A phenylalanine at the end of a helix, with an arginine right beside it, marks this site on a chorismate--pyruvate lyase family enzyme from Methanopyri. Hydrophobic side chains lie nearby, fringed by acidic ones. All the structures and binding effects described here are computed, and none has been measured.

The target: MEVPLLEVLLYTDGSVTRILERFFEEVTIDPLETRKLKVEGREARLLGVPDGDTVYVRRVVIKVDGRPAILATSLARPDNLPGRLRRLVLQSRKPLGKMIEELRLETRREILRVEEARPSPEDEEILDVSVPKIPWREYLVYHRRTPMLLIRERFNPEVLGREG

The starting minibinder, 75 residues long: MTKKERKELLRKTFKKVHKEVKEFTNKYLKQGFTEEEVKKEFIKRYPKYAKLDPKFFKDLIEIVFLIIEIIFRLS

Predicted complex (target, then binder):
């Protein structure tokens, strides 16, 4: 899929929200879910925690000019979240990227996967999409050379490809 | 220019410029130009947008730089 905005969003190692703010009048975050999750296997290895360890899960919808654009899921390793960021992850409507900037954390992002997939039922409901495939990506955020967040973003090409 | 007008113009302009930026960057990357050198050359190519609206130009250049950065990182 050769959609210019989506290409930048999928491959940036910077803030998706900051890019969206340049293109759209309003970018908002709607919280969907915050809970604890016991991780195993690949997710545990990526976060550098033992199988069965507990992480925080945060799910949000990023909307642009009122339209659902990105379904984002974050797995946060609690022992590498500064206390203030931990509270914000659990309670805040702010984008994680903006919270990291406001706290002046030195972080590095590593893109792990950029793929296309058939929309799940949740993608169809939350993003209001009816396309055969949507792009998605997965990346790690490191703080002090240790994983802090594993993030998955599922993109709405109808919103981000058509520009309204 | 209003904020709405800038955002709409940026989206339209980016679609046009995106292909040109990719082609230009790949060409000069193959010739051994650095990321910094390519960014400097691109600023010189679009003086008409600088005259249109300073906020629009700033946003356009920053997005162009993101494309250049991505291409160099993935090369």
């Amino acid at each position: 899929m050769e959609v210019p905005l989506l290409e930048v969003l999928l491959y940036t190692d910077g803030s998706v929200t900051r890019i969206l703010e340049r293109f759209f009048e309003e970018v908002t975050i709607d919280p969907l879910e915050t809970r604890k999750l016991k991780v195993e296997g690949r997710e545990a290895r990526l976060l550098g925690v033992p199988d069965g360890d507990t992480v925080y899960v945060r799910r949000v919808v990023i909307k642009v000019d009122g339209r659902p654009a990105i379904l984002a899921t974050s797995l946060a390793r609690p022992d590498n979240l500064p206390g203030r960021l931990r509270r914000l992850v659990l309670q805040s409507r702010k984008p994680l990227g903006k919270m990291i900037e406001e706290l002046r954390l030195e972080t590095r992002r590593e893109i792990l996967r950029v793929e296309e997939a058939r929309p799940s039922p949740e993608d169809e409901e939350i993003l209001d999409v009816s396309v055969p495939k949507i792009p998605w990506r997965e990346y790690l955020v490191y703080h002090r050379r240790t994983p802090m967040l594993l993030i998955r973003e599922r993109f709405n090409p109808e919103v981000l490809g058509r520009e309204g | 220019m209003t904020k709405k007008e800038r955002k709409e113009l940026l989206r339209k302009t980016f679609k046009k410029v995106h292909k040109e930026v990719k082609e230009f960057t790949n060409k000069y990357l193959k010739q051994g130009f650095t990321e910094e050198e390519v960014k400097k050359e691109f600023i010189k190519r679009y003086p008409k947008y600088a005259k249109l609206d300073p906020k629009f130009f700033k946003d356009l250049i920053e997005i162009v730089f993101l494309i250049i950065e991505i291409i160099f990182r993935l090369s």

The binder meets the site with helices 1 and 4. Helix 1 runs from the target's E25, across that phenylalanine, F23, to P4 and E7. Helix 4 runs from the target's arginine, R22, past I19 and V8 to Y11 and D13. Each candidate edits the binder, starting from the best design so far.

Candidate R11->P/I70->V behaves in the prediction as a severely compromised binder. The binder's R11 had hydrogen-bonded to the backbone of target F23, and its I70 had rested on target V8, Y11 and T12, but now no reliable pose emerges. Proline probably disrupts helix 1, though the smaller valine may also contribute.

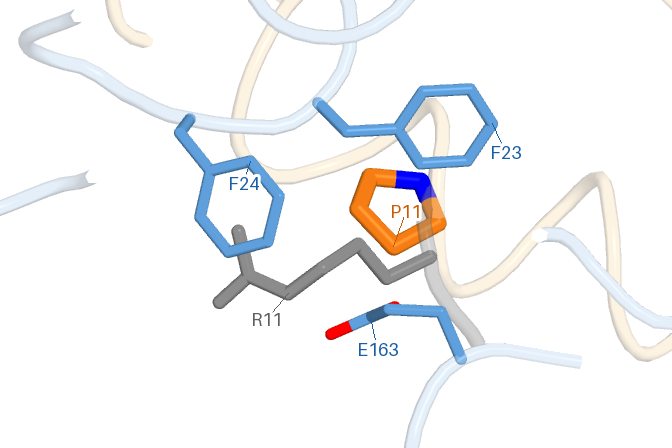
R11->P is shown near target F23, F24 and E163, with the old side chain gray, the new one orange and target residues blue. These views use one predicted model apiece and draw its polar contacts as dashes; the text follows the consensus of the predictions, so the two can differ.

It would seem that K7->D/R73->V leaves predicted affinity far lower. The binder's K7 had hydrogen-bonded to the backbone of target E21 and R22, and its R73 had formed a salt bridge with target D13. The candidate cannot be placed with confidence, plausibly because both edits strip positive charge from beside acidic patches.

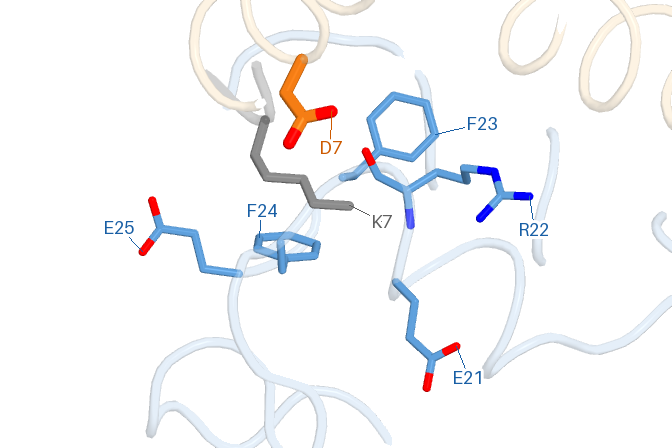
K7->D is shown with the target stretch from E21 to E25.

What T13->I does to modelled binding is improve it. Neither side chain at this helix 1 position touches the target steadily, and elsewhere contacts are only lost, so the interface does not explain the gain. Isoleucine may simply suit the helix better than threonine. The edit is carried forward.

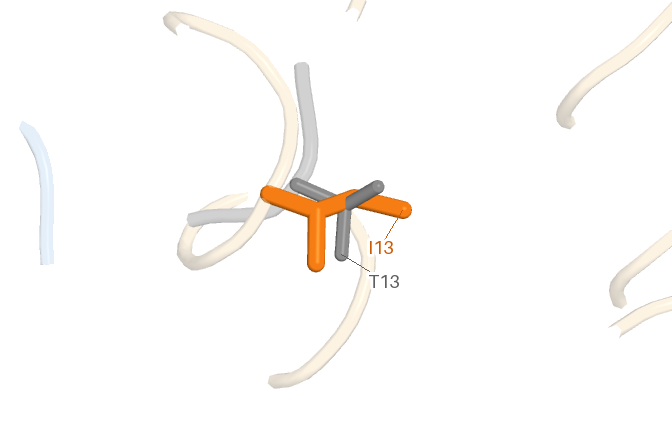
T13->I is shown with no target residue close enough to draw.

Candidate F14->M/K22->R comes out as a much weaker predicted binder. The binder's F14 had spanned target P4, L5, V8 and F23, whereas methionine reaches only F23. Arginine at binder position 22 keeps the salt bridge to target E7 but loses the one to E2. I suspect the missing ring matters more, although the pair cannot be separated.

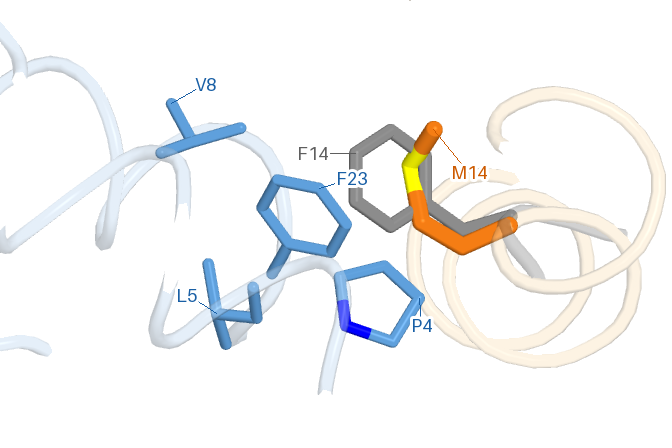
F14->M is shown among target P4, L5, V8 and F23.

H18->R appears to leave computed affinity far lower. Histidine had leaned on target P4 and hydrogen-bonded to E7. Arginine makes a salt bridge with that glutamate but leaves the proline, and the binder's F14 loses target V8. A charge pair is apparently poor compensation for packing here.

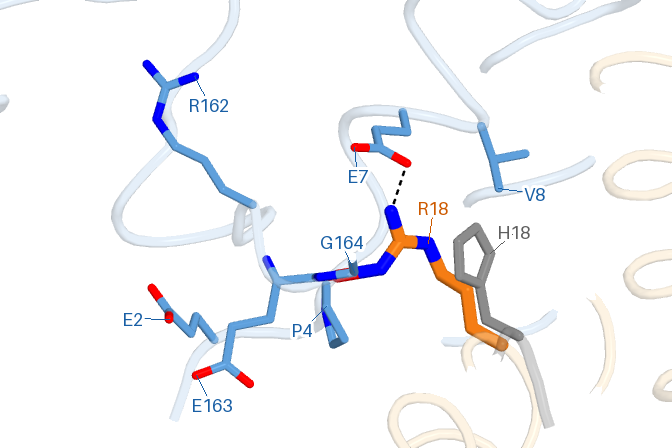
H18->R is shown with target residues including E2, P4, E7 and V8.

The expected effect of L10->Y on binding is to reduce it sharply. Leucine had fitted against target R22 and F23, and with tyrosine no dependable pose is found. The space probably cannot take a long, rigid ring with a polar tip.

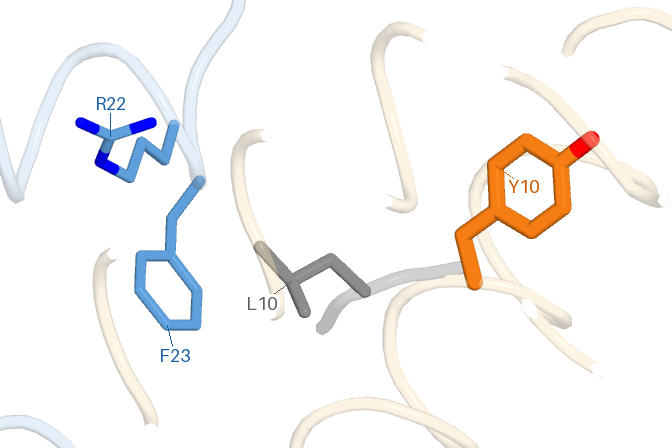
L10->Y, laid onto the earlier design's pose, is shown beside target R22 and F23.

Candidate H18->F/L66->I behaves as an improved binder in the prediction. Phenylalanine gives up the hydrogen bond to target E7 and instead lies against P4, E7 and V8, while isoleucine touches target I19 as leucine did. The binder's K22 also loses its salt bridge to target E7. Broader nonpolar coverage by the ring is a reasonable explanation, but neither edit is tested alone. Both join T13->I in the best design so far.

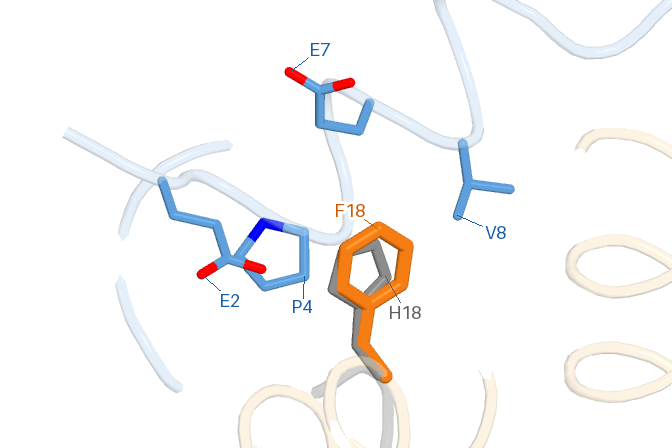
H18->F is shown with target E2, P4, E7 and V8.

It would seem that K3->I leaves predicted affinity about where it was. Lysine had lain along target E25 and hydrogen-bonded to its backbone, whereas isoleucine only grazes it. This contact at the start of helix 1 looks dispensable, but the edit is not kept.

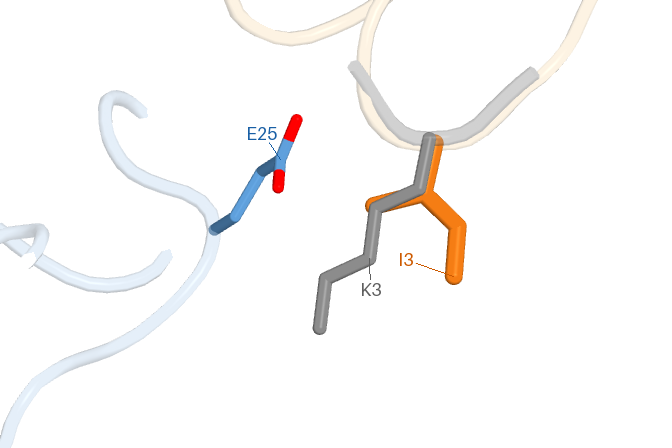
K3->I is shown next to target E25.

What R11->M/F14->Q does to modelled binding is reduce it. Methionine stays against target F23 and F24 without arginine's backbone hydrogen bond. Glutamine finds hydrogen bonds to the backbone of target L5 and R162 but gives up packing against L5 and V8, and the binder's F18 loses target V8 too. The new polar contacts do not seem to cover these losses.

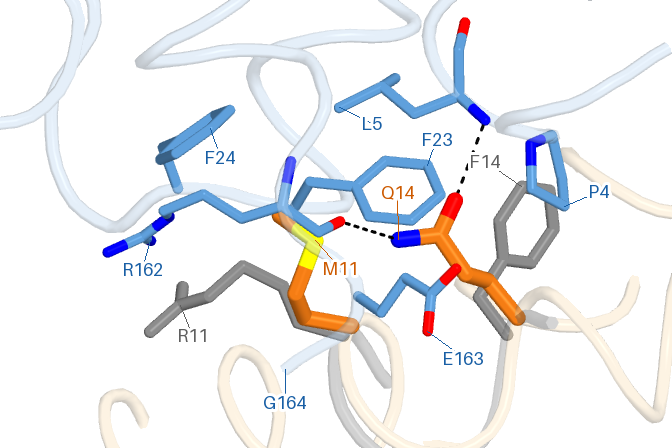
F14->Q and R11->M are shown with target residues including P4, L5, F23, F24 and R162.

Candidate K7->W/R11->F is predicted to be a badly impaired binder. Both original side chains had reached the target backbone, at E21 and F23 respectively, and with the aromatics there is no trustworthy pose. Bulky rings may fit poorly where slender chains lay, and the lost positive charge could matter too.

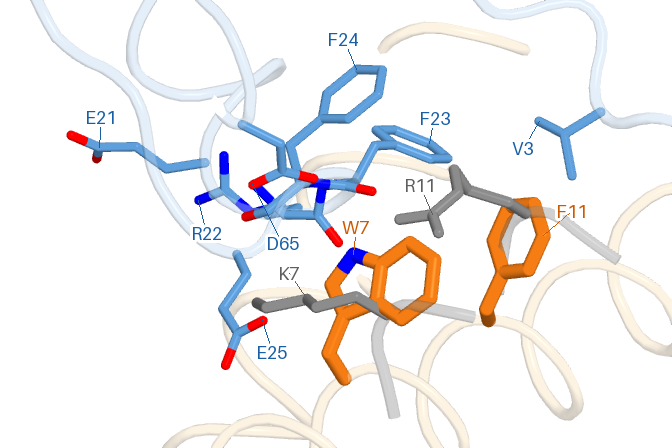
K7->W and R11->F are shown with target V3, E21 through E25, and D65.

K15->W/I63->G appears to leave computed affinity much lower. Tryptophan spreads over target V3, P4, L5 and V8, where lysine touched only P4. Glycine, however, scarcely reaches target R22, where isoleucine had nestled among I19, R22 and F23, and the whole pose shifts. Glycine could leave a hollow and loosen helix 4, or tryptophan could push the binder out of position.

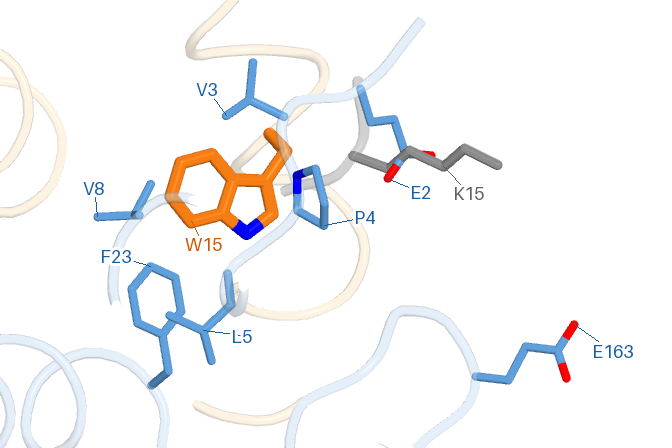
K15->W is shown with target residues including V3, P4, L5 and V8.

What R11->M alone does to predicted binding is essentially nothing, and it is not kept. The hydrogen bond to the backbone of target F23 goes, while packing against F23 and F24 remains, so the arginine's aliphatic stem may be its useful part. This also points to F14->Q as the costly edit in the earlier pair.

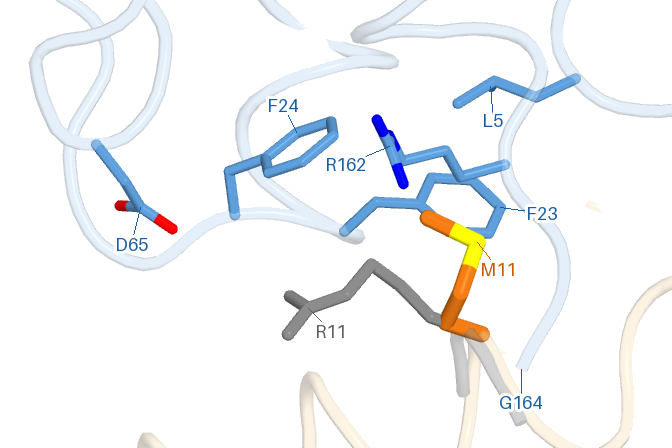
R11->M is shown with target residues including L5, F23, F24 and D65.

Candidate R11->N/F14->Y behaves as a poorer binder in the model. Asparagine keeps the hydrogen bond to target F23 but loses the packing, the reverse of methionine. Tyrosine gains a hydrogen bond to the backbone of target P4 and loses V8. Each edit sacrifices nonpolar contact, so either could be responsible.

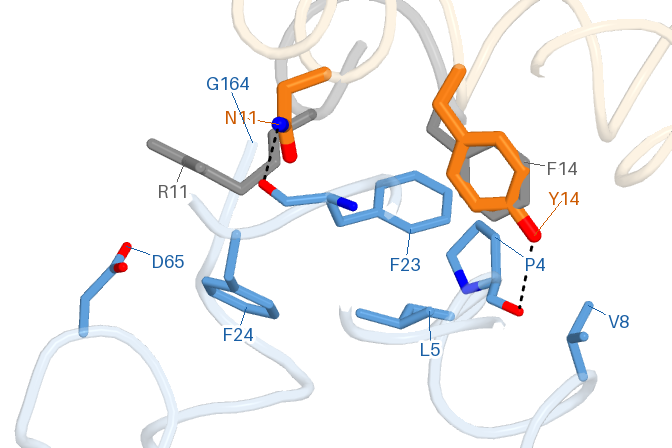
F14->Y and R11->N are shown with target residues including P4, L5, V8, F23 and F24.

It would seem that K7->Q leaves expected affinity lower. Glutamine keeps the backbone hydrogen bond to target E21, adds one to F24 and removes a positive charge from beside R22. Yet it loses target E25, as does the binder's K3. Lysine's reach and charge may suit this acidic stretch despite the neighbouring arginine.

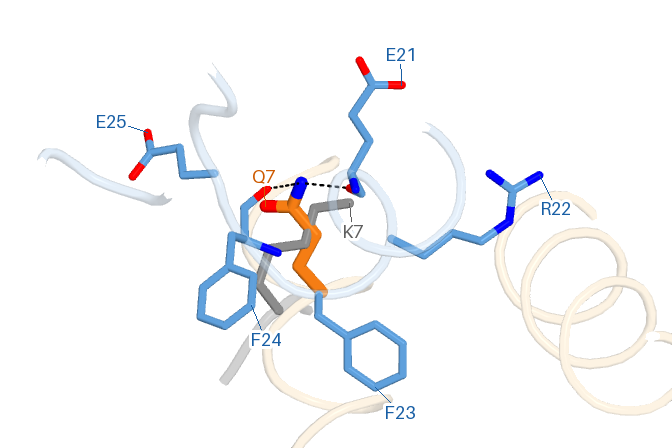
K7->Q is shown alongside target E21, R22, F23, F24 and E25.

The computed effect of F14->L is to weaken binding. Leucine still meets target P4, L5 and F23 but falls short of V8, and the binder's I63 loses target I19. Being hydrophobic is apparently not enough here, and the ring's size and shape seem to count.

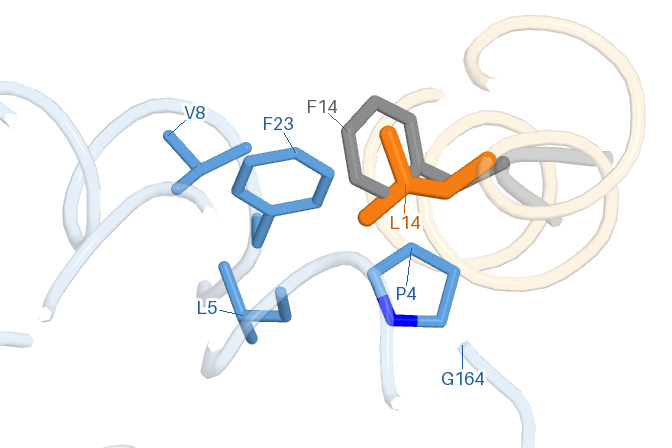
F14->L is shown among target P4, L5, V8, F23 and G164.

Candidate K4->R/E69->D is predicted to bind about as well as the best design so far. Arginine rests on target E25 just as lysine did. On helix 4, aspartate sits near the like charge of target D13, where glutamate had no steady contact. Neither edit is carried forward.

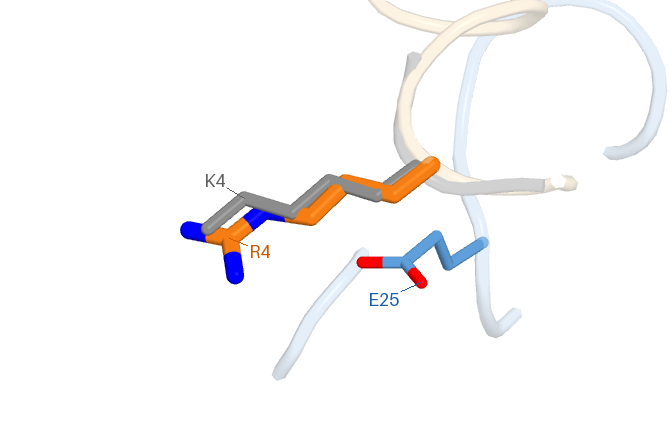
K4->R is shown beside target E25.

E8->L/F14->Y appears to leave modelled affinity lower. Binder position 8 has no lasting target contact before or after, while tyrosine again keeps target P4, L5 and F23 but loses V8. Tyrosine is the likelier cause, perhaps because its hydroxyl displaces the ring, though it is never tested alone.

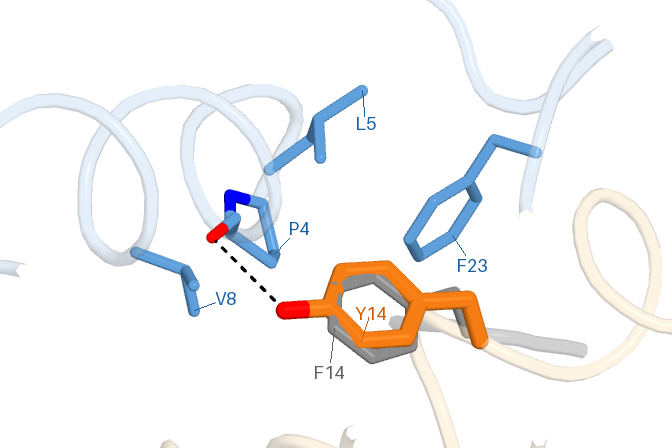
F14->Y is shown with target P4, L5, V8 and F23.

What E69->D alone does to predicted binding is next to nothing, and it is not kept. Aspartate again comes near target D13, which glutamate did not steadily approach. Any repulsion seems small, perhaps because solvent screens it.

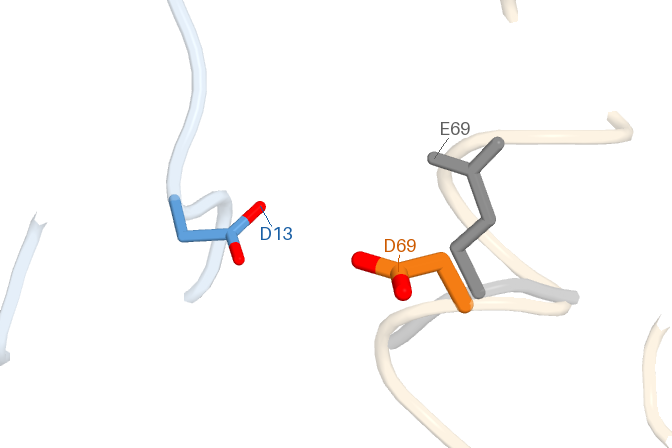
E69->D is shown near target D13.

The best design overall carries T13->I/H18->F/L66->I. It is predicted to bind far better than the start, with a confidently modelled interface.

Its sequence: MTKKERKELLRKIFKKVFKEVKEFTNKYLKQGFTEEEVKKEFIKRYPKYAKLDPKFFKDLIEIVFIIIEIIFRLS

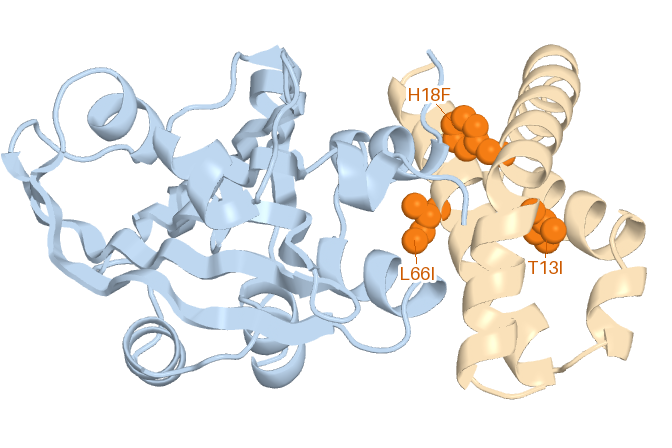
The whole final complex is shown with the target pale blue, the binder pale orange and the side chains that differ from the start as orange spheres.

The predictions favor a binder that closely covers the target's P4, L5, V8, I19 and F23 with nonpolar side chains. On binder helix 1, that means leucine at 10 and phenylalanine at 14, where every replacement tried loses target V8 and belongs to a poorer candidate. Phenylalanine at 18 and isoleucine at 66 are favored as a pair, and isoleucine at 13 helps without steady target contact. Binder I63 and I70 complete the hydrophobic face, though neither is tested alone.

Around that core, the predictions favor lysine at binder position 7 and a long, flexible side chain, arginine or methionine, at 11. The best design also keeps salt bridges from its D59 and E62 to target R22 and from its R73 to target D13, whose individual worth is unknown. Binder positions 3, 4 and 69 tolerate the edits tried. The things to avoid are tyrosine at 10, arginine at 18, aromatics at 7 and 11 together, and probably proline or glycine within the contact helices. Above all, the predictions disfavor trading packing in the hydrophobic centre for an extra hydrogen bond or salt bridge.